The target is a PaaI family thioesterase from Comamonadaceae, and its sequence here may cover just one domain. The site spans one face of a helix, the loop that follows it, neighbouring strands and the end of the chain.

Target sequence: MDEEVRLMGLLQQALVSAARTRLNDTARALGATDISVVFTAPARGELQASGQATGGGRSVCFCEAELRDAAGQSVARAMGTFRYRAASGA

The binder is a 121-residue nanobody, starting from: QVQLVETGGGLVQPGGSLRLSCTASGFTFSNYAMNWVRQAPGKGLEWLSSISETGELKFYADSVKGRFTISRDNAKNTLYLQMNSLQPDDTAVYFCAKETKSFGFYELDYWGQGTQVTVSS

Backbone model:
Amino acid sequence: MDEEVRLMGLLQQALVSAARTRLNDTARALGATDISVVFTAPARGELQASGQATGGGRSVCFCEAELRDAAGQSVARAMGTFRYRAASGA
Amino acid sequence: QVQLVETGGGLVQPGGSLRLSCTASGFTFSNYAMNWVRQAPGKGLEWLSSISETGELKFYADSVKGRFTISRDNAKNTLYLQMNSLQPDDTAVYFCAKETKSFGFYELDYWGQGTQVTVSS
Repeated sequence: MDEEVRLMGLLQQALVSAARTRLNDTARALGATDISVVFTAPARGELQASGQATGGGRSVCFCEAELRDAAGQSVARAMGTFRYRAASGA
Repeated sequence: QVQLVETGGGLVQPGGSLRLSCTASGFTFSNYAMNWVRQAPGKGLEWLSSISETGELKFYADSVKGRFTISRDNAKNTLYLQMNSLQPDDTAVYFCAKETKSFGFYELDYWGQGTQVTVSS
């Protein structure tokens, strides 16, 4: 797997999970309206990710995420906006 | 066919522990984030925890943080939830659910039948 794609996937998972801490109606789909990523250092070894919701309302959430290596060095950061979407066929 | 089967529920006293398992089939388990969700009697669904494809990332709702631990064994196609310090308010049917992998859409598209957890003195 391409290393950049792997990092993007980890950041995406952190962002979506953070969004669920605020938008936790699991009967409704979440859609990403935007995601931005900044790469800050080479990825070396195992990575740890964190994510948190930073604001929003009942149907929209602003989230951020970060990847760090074992030494605590920031490898990448992300921000994203998530909102409930209409269920297909509804 | 995608199939998720939860096991490990039961009766437990307050302060007790249970470990739930969810065995998956019909899809490449290691390619999908997995989730635990519960439904208490007469209430809506409550998302509890998510785990990334490889298990590197784990997330928890505030209501269970510090007491519940999510894990997965991709070689065995099994998702786990270790539940400690259980209280009567944890009484619910517990479901494992698969996250969809659509562009820009994040939905729990397949669910197990659920396993009952009852915390009662």

Every structure and binding outcome here comes from prediction, and none has been measured. Numbering runs sequentially along each chain, with no antibody scheme. Replacements are always in the binder, and each mutant is made from and compared with the current lead, the best design so far. The starting design holds that place at first, though it cannot be placed reliably on the target.

If F59L in CDR2 and G104L in CDR3 were the only differences from the starting design, would binding remain the same? No, it is predicted to decrease. One replacement trades an aromatic ring for a branched side chain, and the other adds bulk at a flexible glycine. Neither design has a dependable pose, so contacts cannot explain the loss.

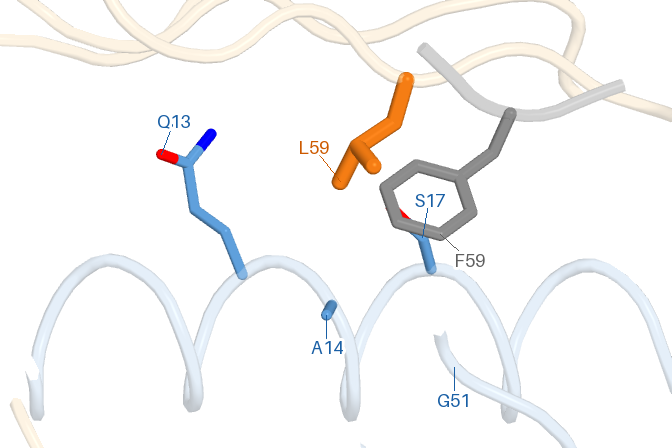
F59L is shown near target Q13, A14, S17 and G51, with the old side chain gray, the new one orange and target residues blue. The close-ups each come from a single predicted structure, whose polar contacts are dashed; the text follows the consensus of the predictions, so the two can differ.

Suppose F59Y in CDR2 and Y106L in CDR3 are introduced. What happens to binding? Predicted binding decreases. Position 59 gains a hydroxyl, while position 106 loses both its ring and its hydroxyl. The binder's placement stays uncertain, leaving the cause open.

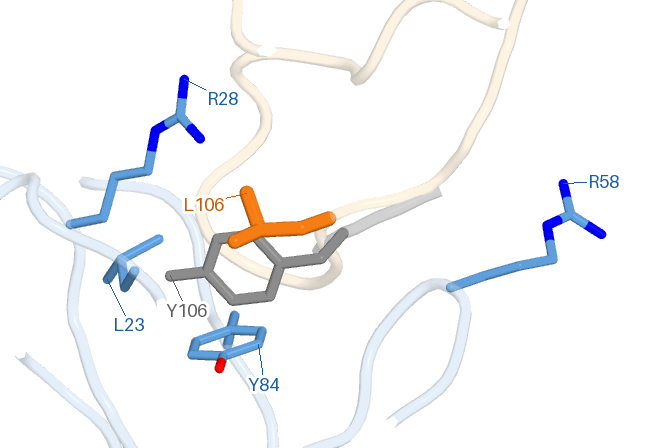
Y106L is shown with target L23, R28, R58 and Y84, the old binder laid onto the new pose.

Will the target be bound less tightly after S52N in CDR2 and E107I in CDR3? Yes, less tightly, according to the prediction. A small hydroxyl side chain becomes an amide, and a negative charge gives way to a hydrophobic group. No trustworthy contacts show which matters.

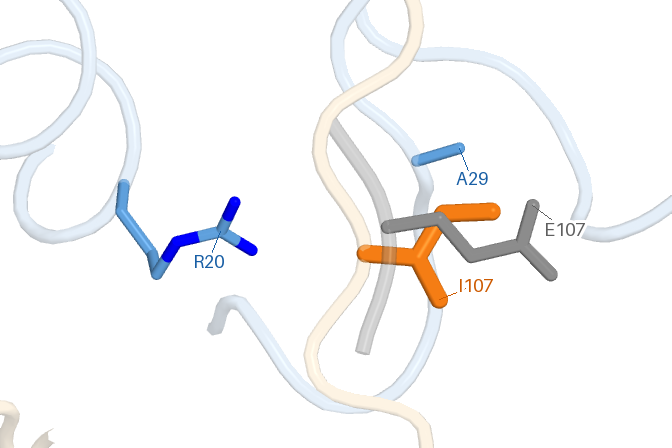
E107I is shown beside target R20 and A29.

True or false: E53H in CDR2 with F105L in CDR3 strengthens binding to the target. False; modelled binding gets weaker. The mutant gives up an acid and a phenyl ring, again without settling into a pose that could explain the result. The starting design remains the current lead.

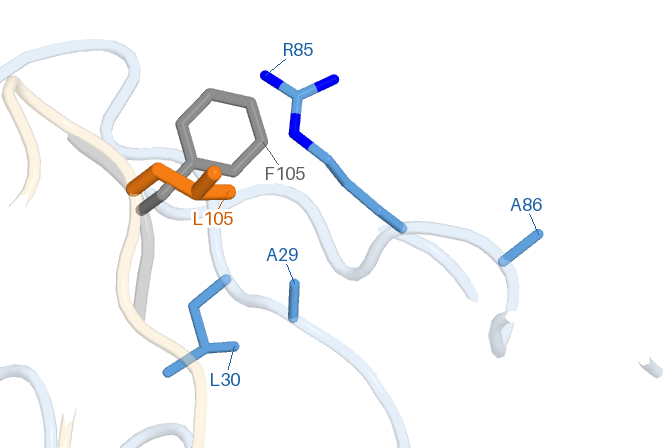
F105L is shown with target A29, L30, R85 and A86.

If S52T and F105Y were the only differences from the current lead, would binding remain the same? No, it is predicted to increase, and both replacements are carried forward. The binder now has a well-defined pose. Its T52 rests against Q13 on the target helix, while Y105 packs against target A29 and R85 and hydrogen-bonds to the backbone of S88. The added methyl and hydroxyl groups plausibly suit these contacts, but their contributions cannot be separated.

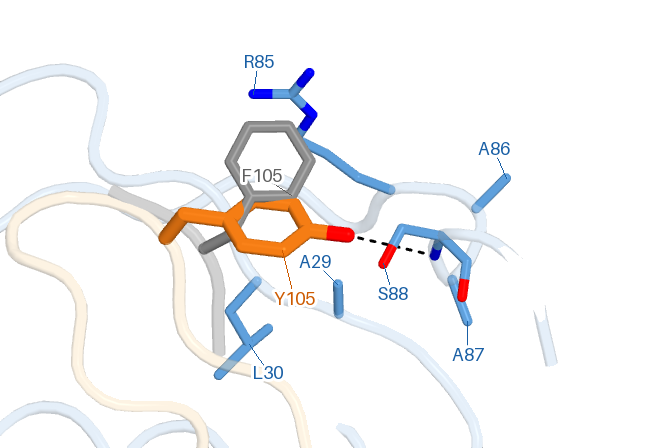
F105Y is shown among target A29, L30, R85, A86, A87 and S88.

What happens to binding when E56A in CDR2 and G104D in CDR3 are introduced? Predicted binding falls sharply. In the current lead, E56 forms a salt bridge with target R6, and G104 makes a backbone-to-backbone hydrogen bond with target A32. The mutant has no reliable pose. Alanine cannot keep the salt bridge, and aspartate may be awkward beside the target strand, so either could be responsible.

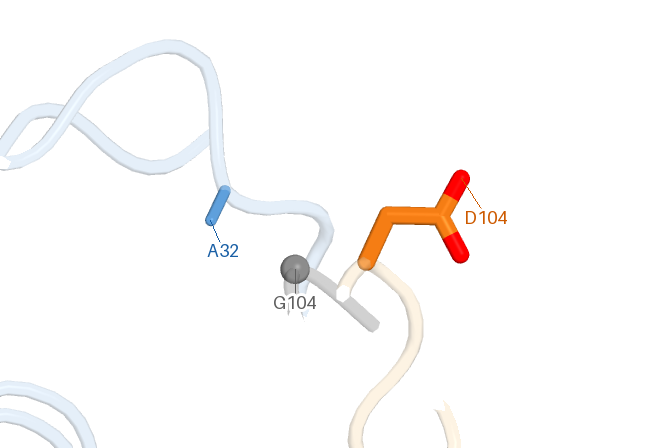
G104D is shown next to target A32.

Will the target be bound less tightly after F59Y in CDR2 and L108Y in CDR3? Yes, far less tightly in the prediction. Binder F59 lies against target Q13, A14, S17 and A49, and binder L108 leans on target R20. With tyrosine at both positions, the pose becomes uncertain. The patch around F59 may have no room for a hydroxyl, or the larger side chain at 108 may fit poorly.

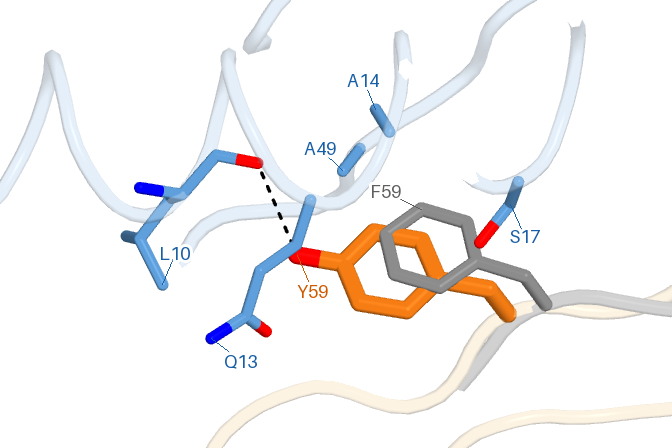
F59Y is shown with target L10, Q13, A14, S17 and A49.

True or false: A33Q in CDR1 with T52N in CDR2 strengthens binding. False; predicted binding is essentially unchanged, and the current lead stays. Q33 packs against target Q13, which alanine only grazes, but N52 merely brushes target L10 and Q13, giving up threonine's firmer contact with Q13. Binder L57 also gains target Q13 and loses Q48. These gains and losses may cancel.

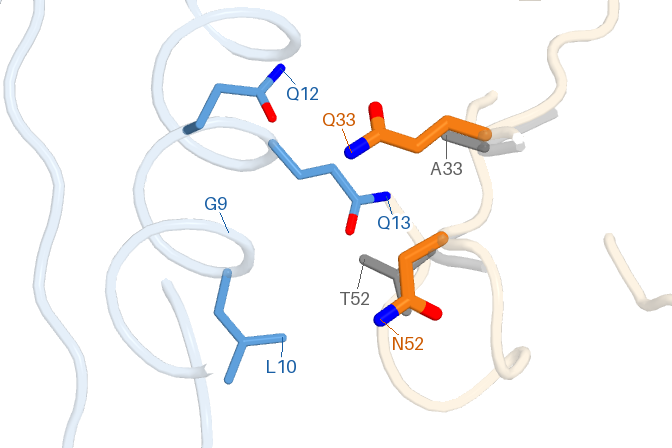
T52N and A33Q are shown near target G9, L10, Q12 and Q13.

If F103M and Y106H, both in CDR3, were the only differences, would binding remain the same? Yes, it is expected to stay about the same, and neither is kept. M103 loses phenylalanine's contact with target Q12. H106 retains tyrosine's contacts with target Q12 and V16 and its backbone bond to L30, but no longer packs against L30 or F82.

Elsewhere, binder W47, Y105 and E107 gain hydrogen bonds to target N24, S88 and G89, respectively, while binder L45, Y105 and L108 lose packing with target A27, R85 and R20. The new polar contacts may offset the lost packing.

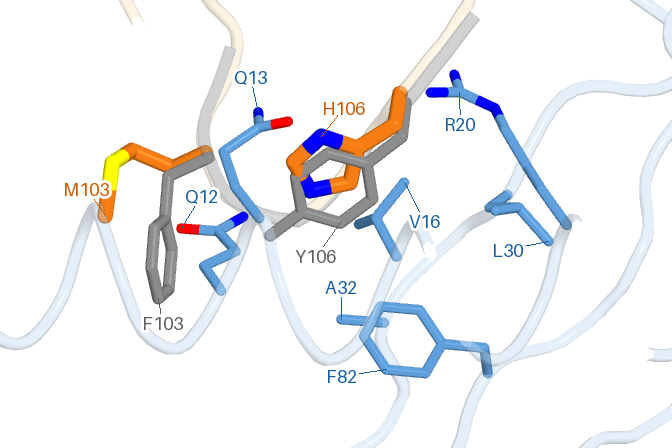
Y106H and F103M are shown with target Q12, V16, L30, F82 and their neighbours.

Suppose F59L and Y105F are introduced. What happens to binding? Computed binding decreases. L59 still meets Q13, A14 and S17 on the target helix but misses A49 on the strand. F105 keeps target R85 while losing A29 and the hydrogen bond to the S88 backbone. Both side chains reach less of the target, which may account for the decline.

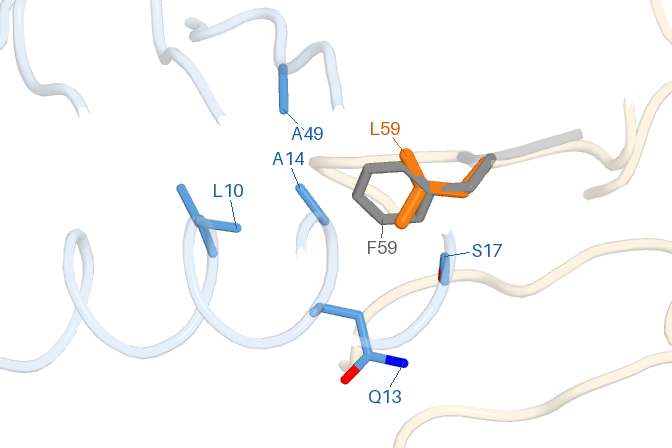
F59L is shown beside target L10, Q13, A14, S17 and A49.

Will the target be bound less tightly after S50Y and E56V in CDR2? Yes, much less tightly, the prediction says. In the current lead, S50 hydrogen-bonds to target S17 and E56 pairs with target R6, whereas the mutant cannot be placed with confidence. Tyrosine may crowd a space that suits serine, and valine offers no charge to the arginine.

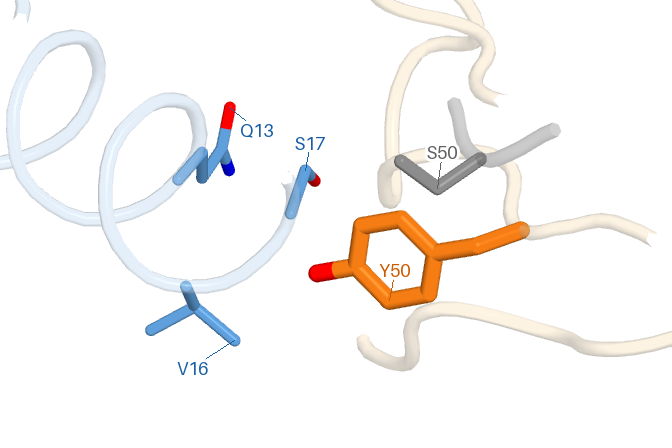
S50Y is shown with target Q13, V16 and S17.

True or false: G104L with Y106F strengthens binding. True, predicted binding improves, and this mutant becomes the current lead. L104 keeps the backbone bond with target A32. F106 keeps its packing against target Q12, V16 and F82 and its backbone bond with L30, but loses the hydrogen bond to Q12 and the packing on L30.

Binder W47 gains a backbone hydrogen bond to target N24, while binder Y105 loses its bond to target S88. These contacts do not clearly explain the gain, though they suggest that the hydroxyl at 106 is dispensable.

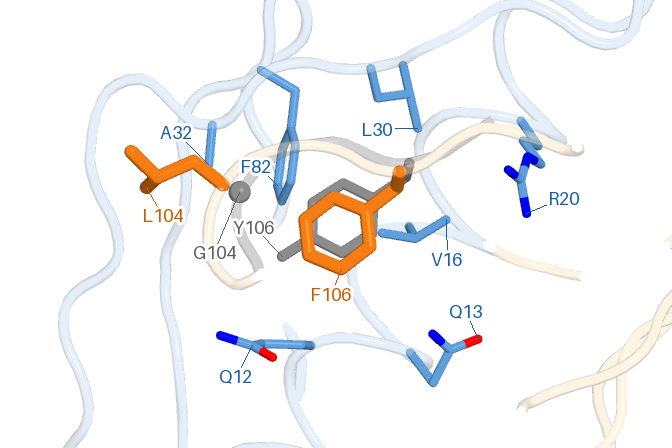
Y106F and G104L are shown among target Q12, Q13, V16, R20, L30, A32 and F82.

If F59L and Y105F were the only differences from this new lead, would binding remain the same? No, it is predicted to decrease greatly. L59 again loses target A49, and F105 keeps target R85 but loses G31. Binder L45 and W47 pick up contacts around target T21 and T26, while the hydrogen bonds from binder W47 to target N24 and binder S50 to target S17 disappear. This wider rearrangement may be why the same pair costs more here.

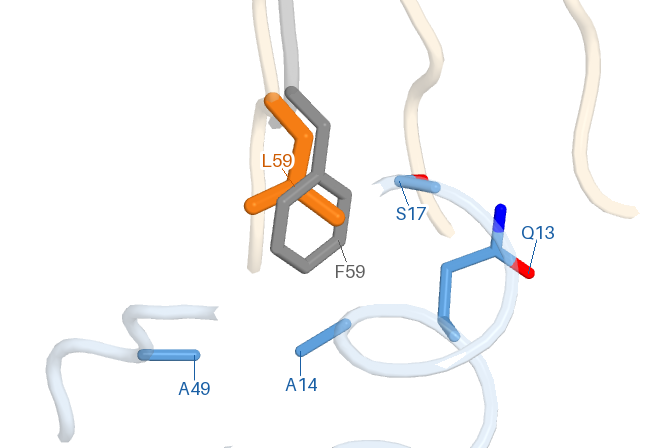
F59L is shown against target Q13, A14, S17 and A49.

What happens to binding with L57I in CDR2 and L108Q in CDR3? Modelled binding drops steeply. Binder L57 sits against target L10, Q48 and A49, and binder L108 against target R20, but the mutant has no dependable pose. Isoleucine branches closer to the backbone and glutamine is more polar than leucine, so either could disturb that packing.

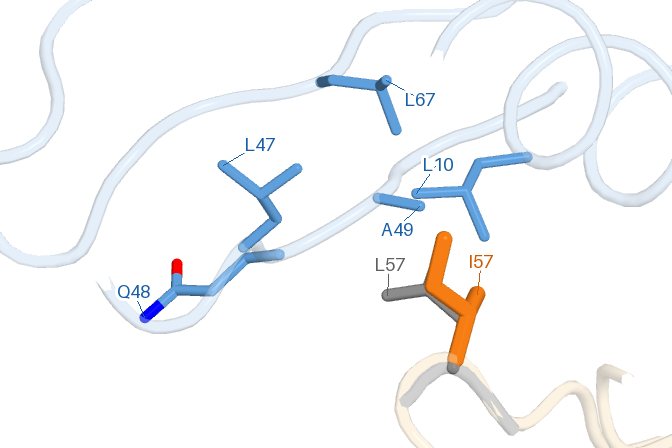
L57I is shown with target L10, L47, Q48, A49 and L67, the mutant laid onto the earlier design's pose.

Will the target be bound less tightly after L104I and F106Y? Yes, it is predicted to be bound less tightly. The backbone bonds to target A32 and L30 both survive. Y106 keeps target V16 and F82 and exchanges packing on Q12 for packing on L30. Such small differences give no clear explanation for the loss.

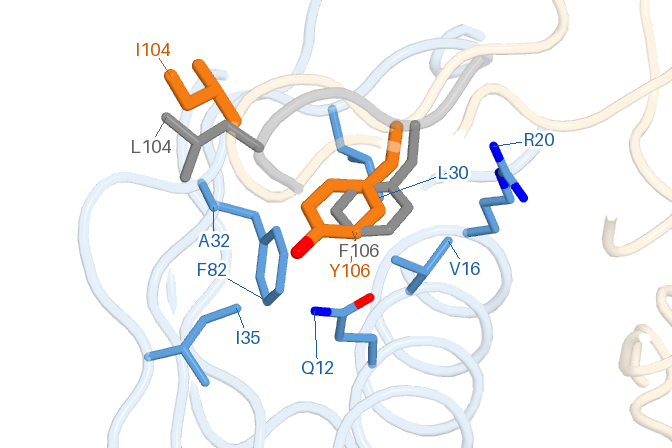
F106Y and L104I are shown with target Q12, V16, R20, L30, A32, I35 and F82.

True or false: T54S with F59L, both in CDR2, strengthens binding. False; computed binding gets weaker. Position 54 has no lasting contact with the target in either form, while L59 once more falls short of target A49. Binder E107 gains packing on target S88, but binder W47 loses its bond to target N24 and binder T52 loses target L10. F59L is the likelier cause, although an indirect effect of T54S remains possible.

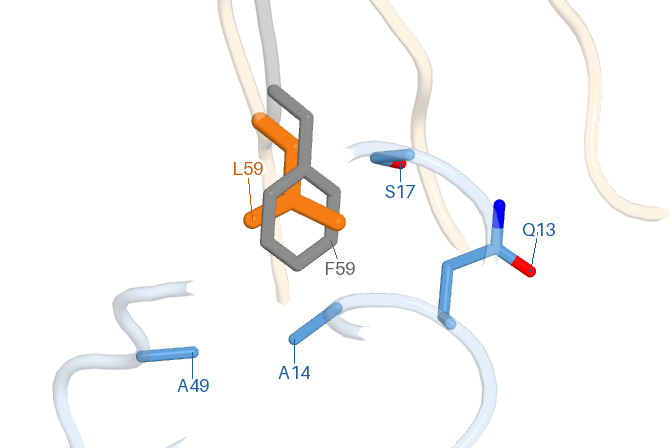
F59L is shown near target Q13, A14, S17 and A49.

If F59L and F106Y were the only differences from the current lead, would binding remain the same? No, a large decrease is predicted. Each phenylalanine in the lead links the target helix to a strand, F59 reaching target A49 and F106 reaching target F82. Altering both leaves the pose uncertain, perhaps because two anchors are disturbed at once.

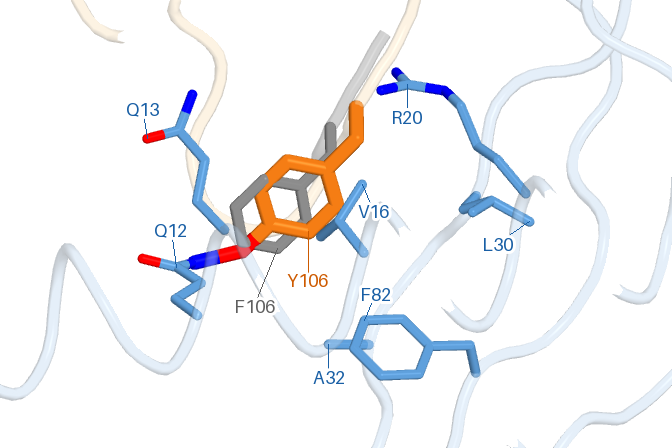
F106Y is shown among target Q12, Q13, V16, R20, L30, A32 and F82.

Suppose A33L and N35D are introduced in CDR1. What happens to binding? Predicted binding decreases greatly. In the current lead, A33 only skims target Q13 and N35 only skims target R20, yet the mutant loses its well-defined pose. Aspartate might seem a natural partner for arginine, but partly burying a charge can be costly, and leucine may have an unsuitable shape. The contacts do not settle the matter.

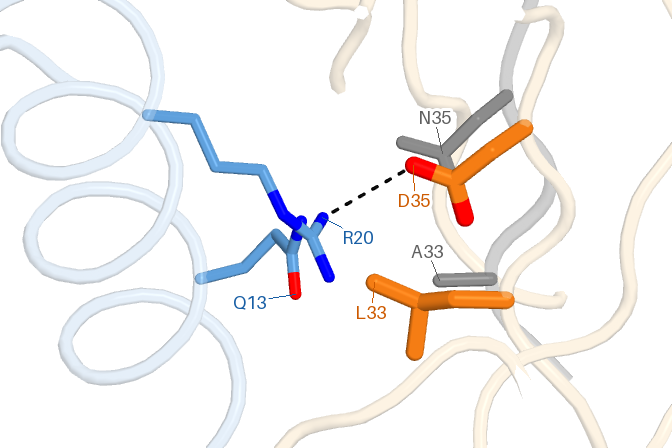
A33L and N35D are shown beside target Q13 and R20.

Will the target be bound less tightly after A33V in CDR1 and L104G in CDR3? No, more tightly by prediction, and both replacements are kept. V33 packs against target Q13, and G104 preserves the backbone bond with target A32. Binder N35 gains a hydrogen bond to target R20, and binder E107 gains packing on target S88. Compact valine may fill the space beside the helix well, though the return to flexible glycine could also contribute.

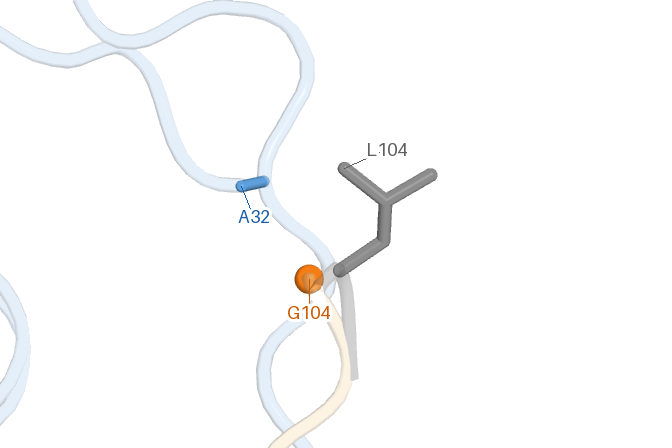
L104G is shown next to target A32.

This mutant is the best design overall and is predicted to bind far better than the start. It carries A33V, S52T, F105Y and Y106F, with position 104 back at glycine.

Final sequence: QVQLVETGGGLVQPGGSLRLSCTASGFTFSNYVMNWVRQAPGKGLEWLSSITETGELKFYADSVKGRFTISRDNAKNTLYLQMNSLQPDDTAVYFCAKETKSFGYFELDYWGQGTQVTVSS

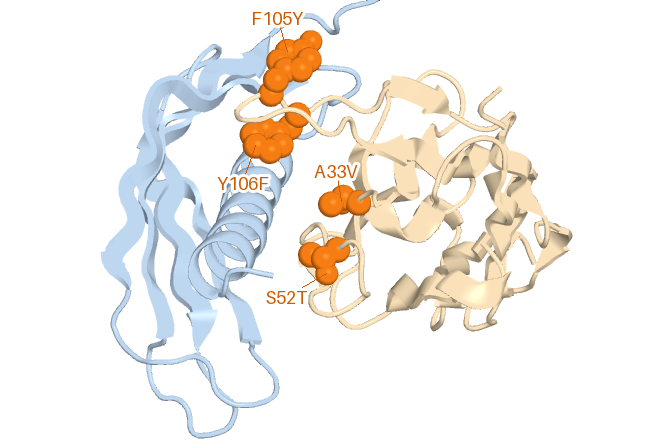
The final complex is shown with the target pale blue, the binder pale orange and the side chains that differ from the start as orange spheres.

Against this target, the predictions favor a binder that covers the helix and reaches the strands on either side. Phenylalanine is favored at binder position 59, spanning target Q13, A14, S17 and A49, and at 106, against target Q12, V16, L30 and F82. The backbones of binder G104 and F106 hydrogen-bond to target A32 and L30, while binder Y105 and E107 cover target A29, with E107 also bonding to target S88. Compact, branched side chains at binder 33 and 52 suit target Q13, and leucine at 57 suits target L10, Q48 and A49. Acids at binder 56 and 99 pair with target R6 and R20, supported by binder N35 at R20 and by framework L45 and W47 near the target loop.

The predictions argue against leucine or tyrosine at binder 59, removing the acid at 56, adding bulk at 50, placing aspartate at 35 or 104, and replacing the leucines at 57 and 108. Every mutant changes two positions, so these preferences are inferences, and keeping F59 has the most repeated support.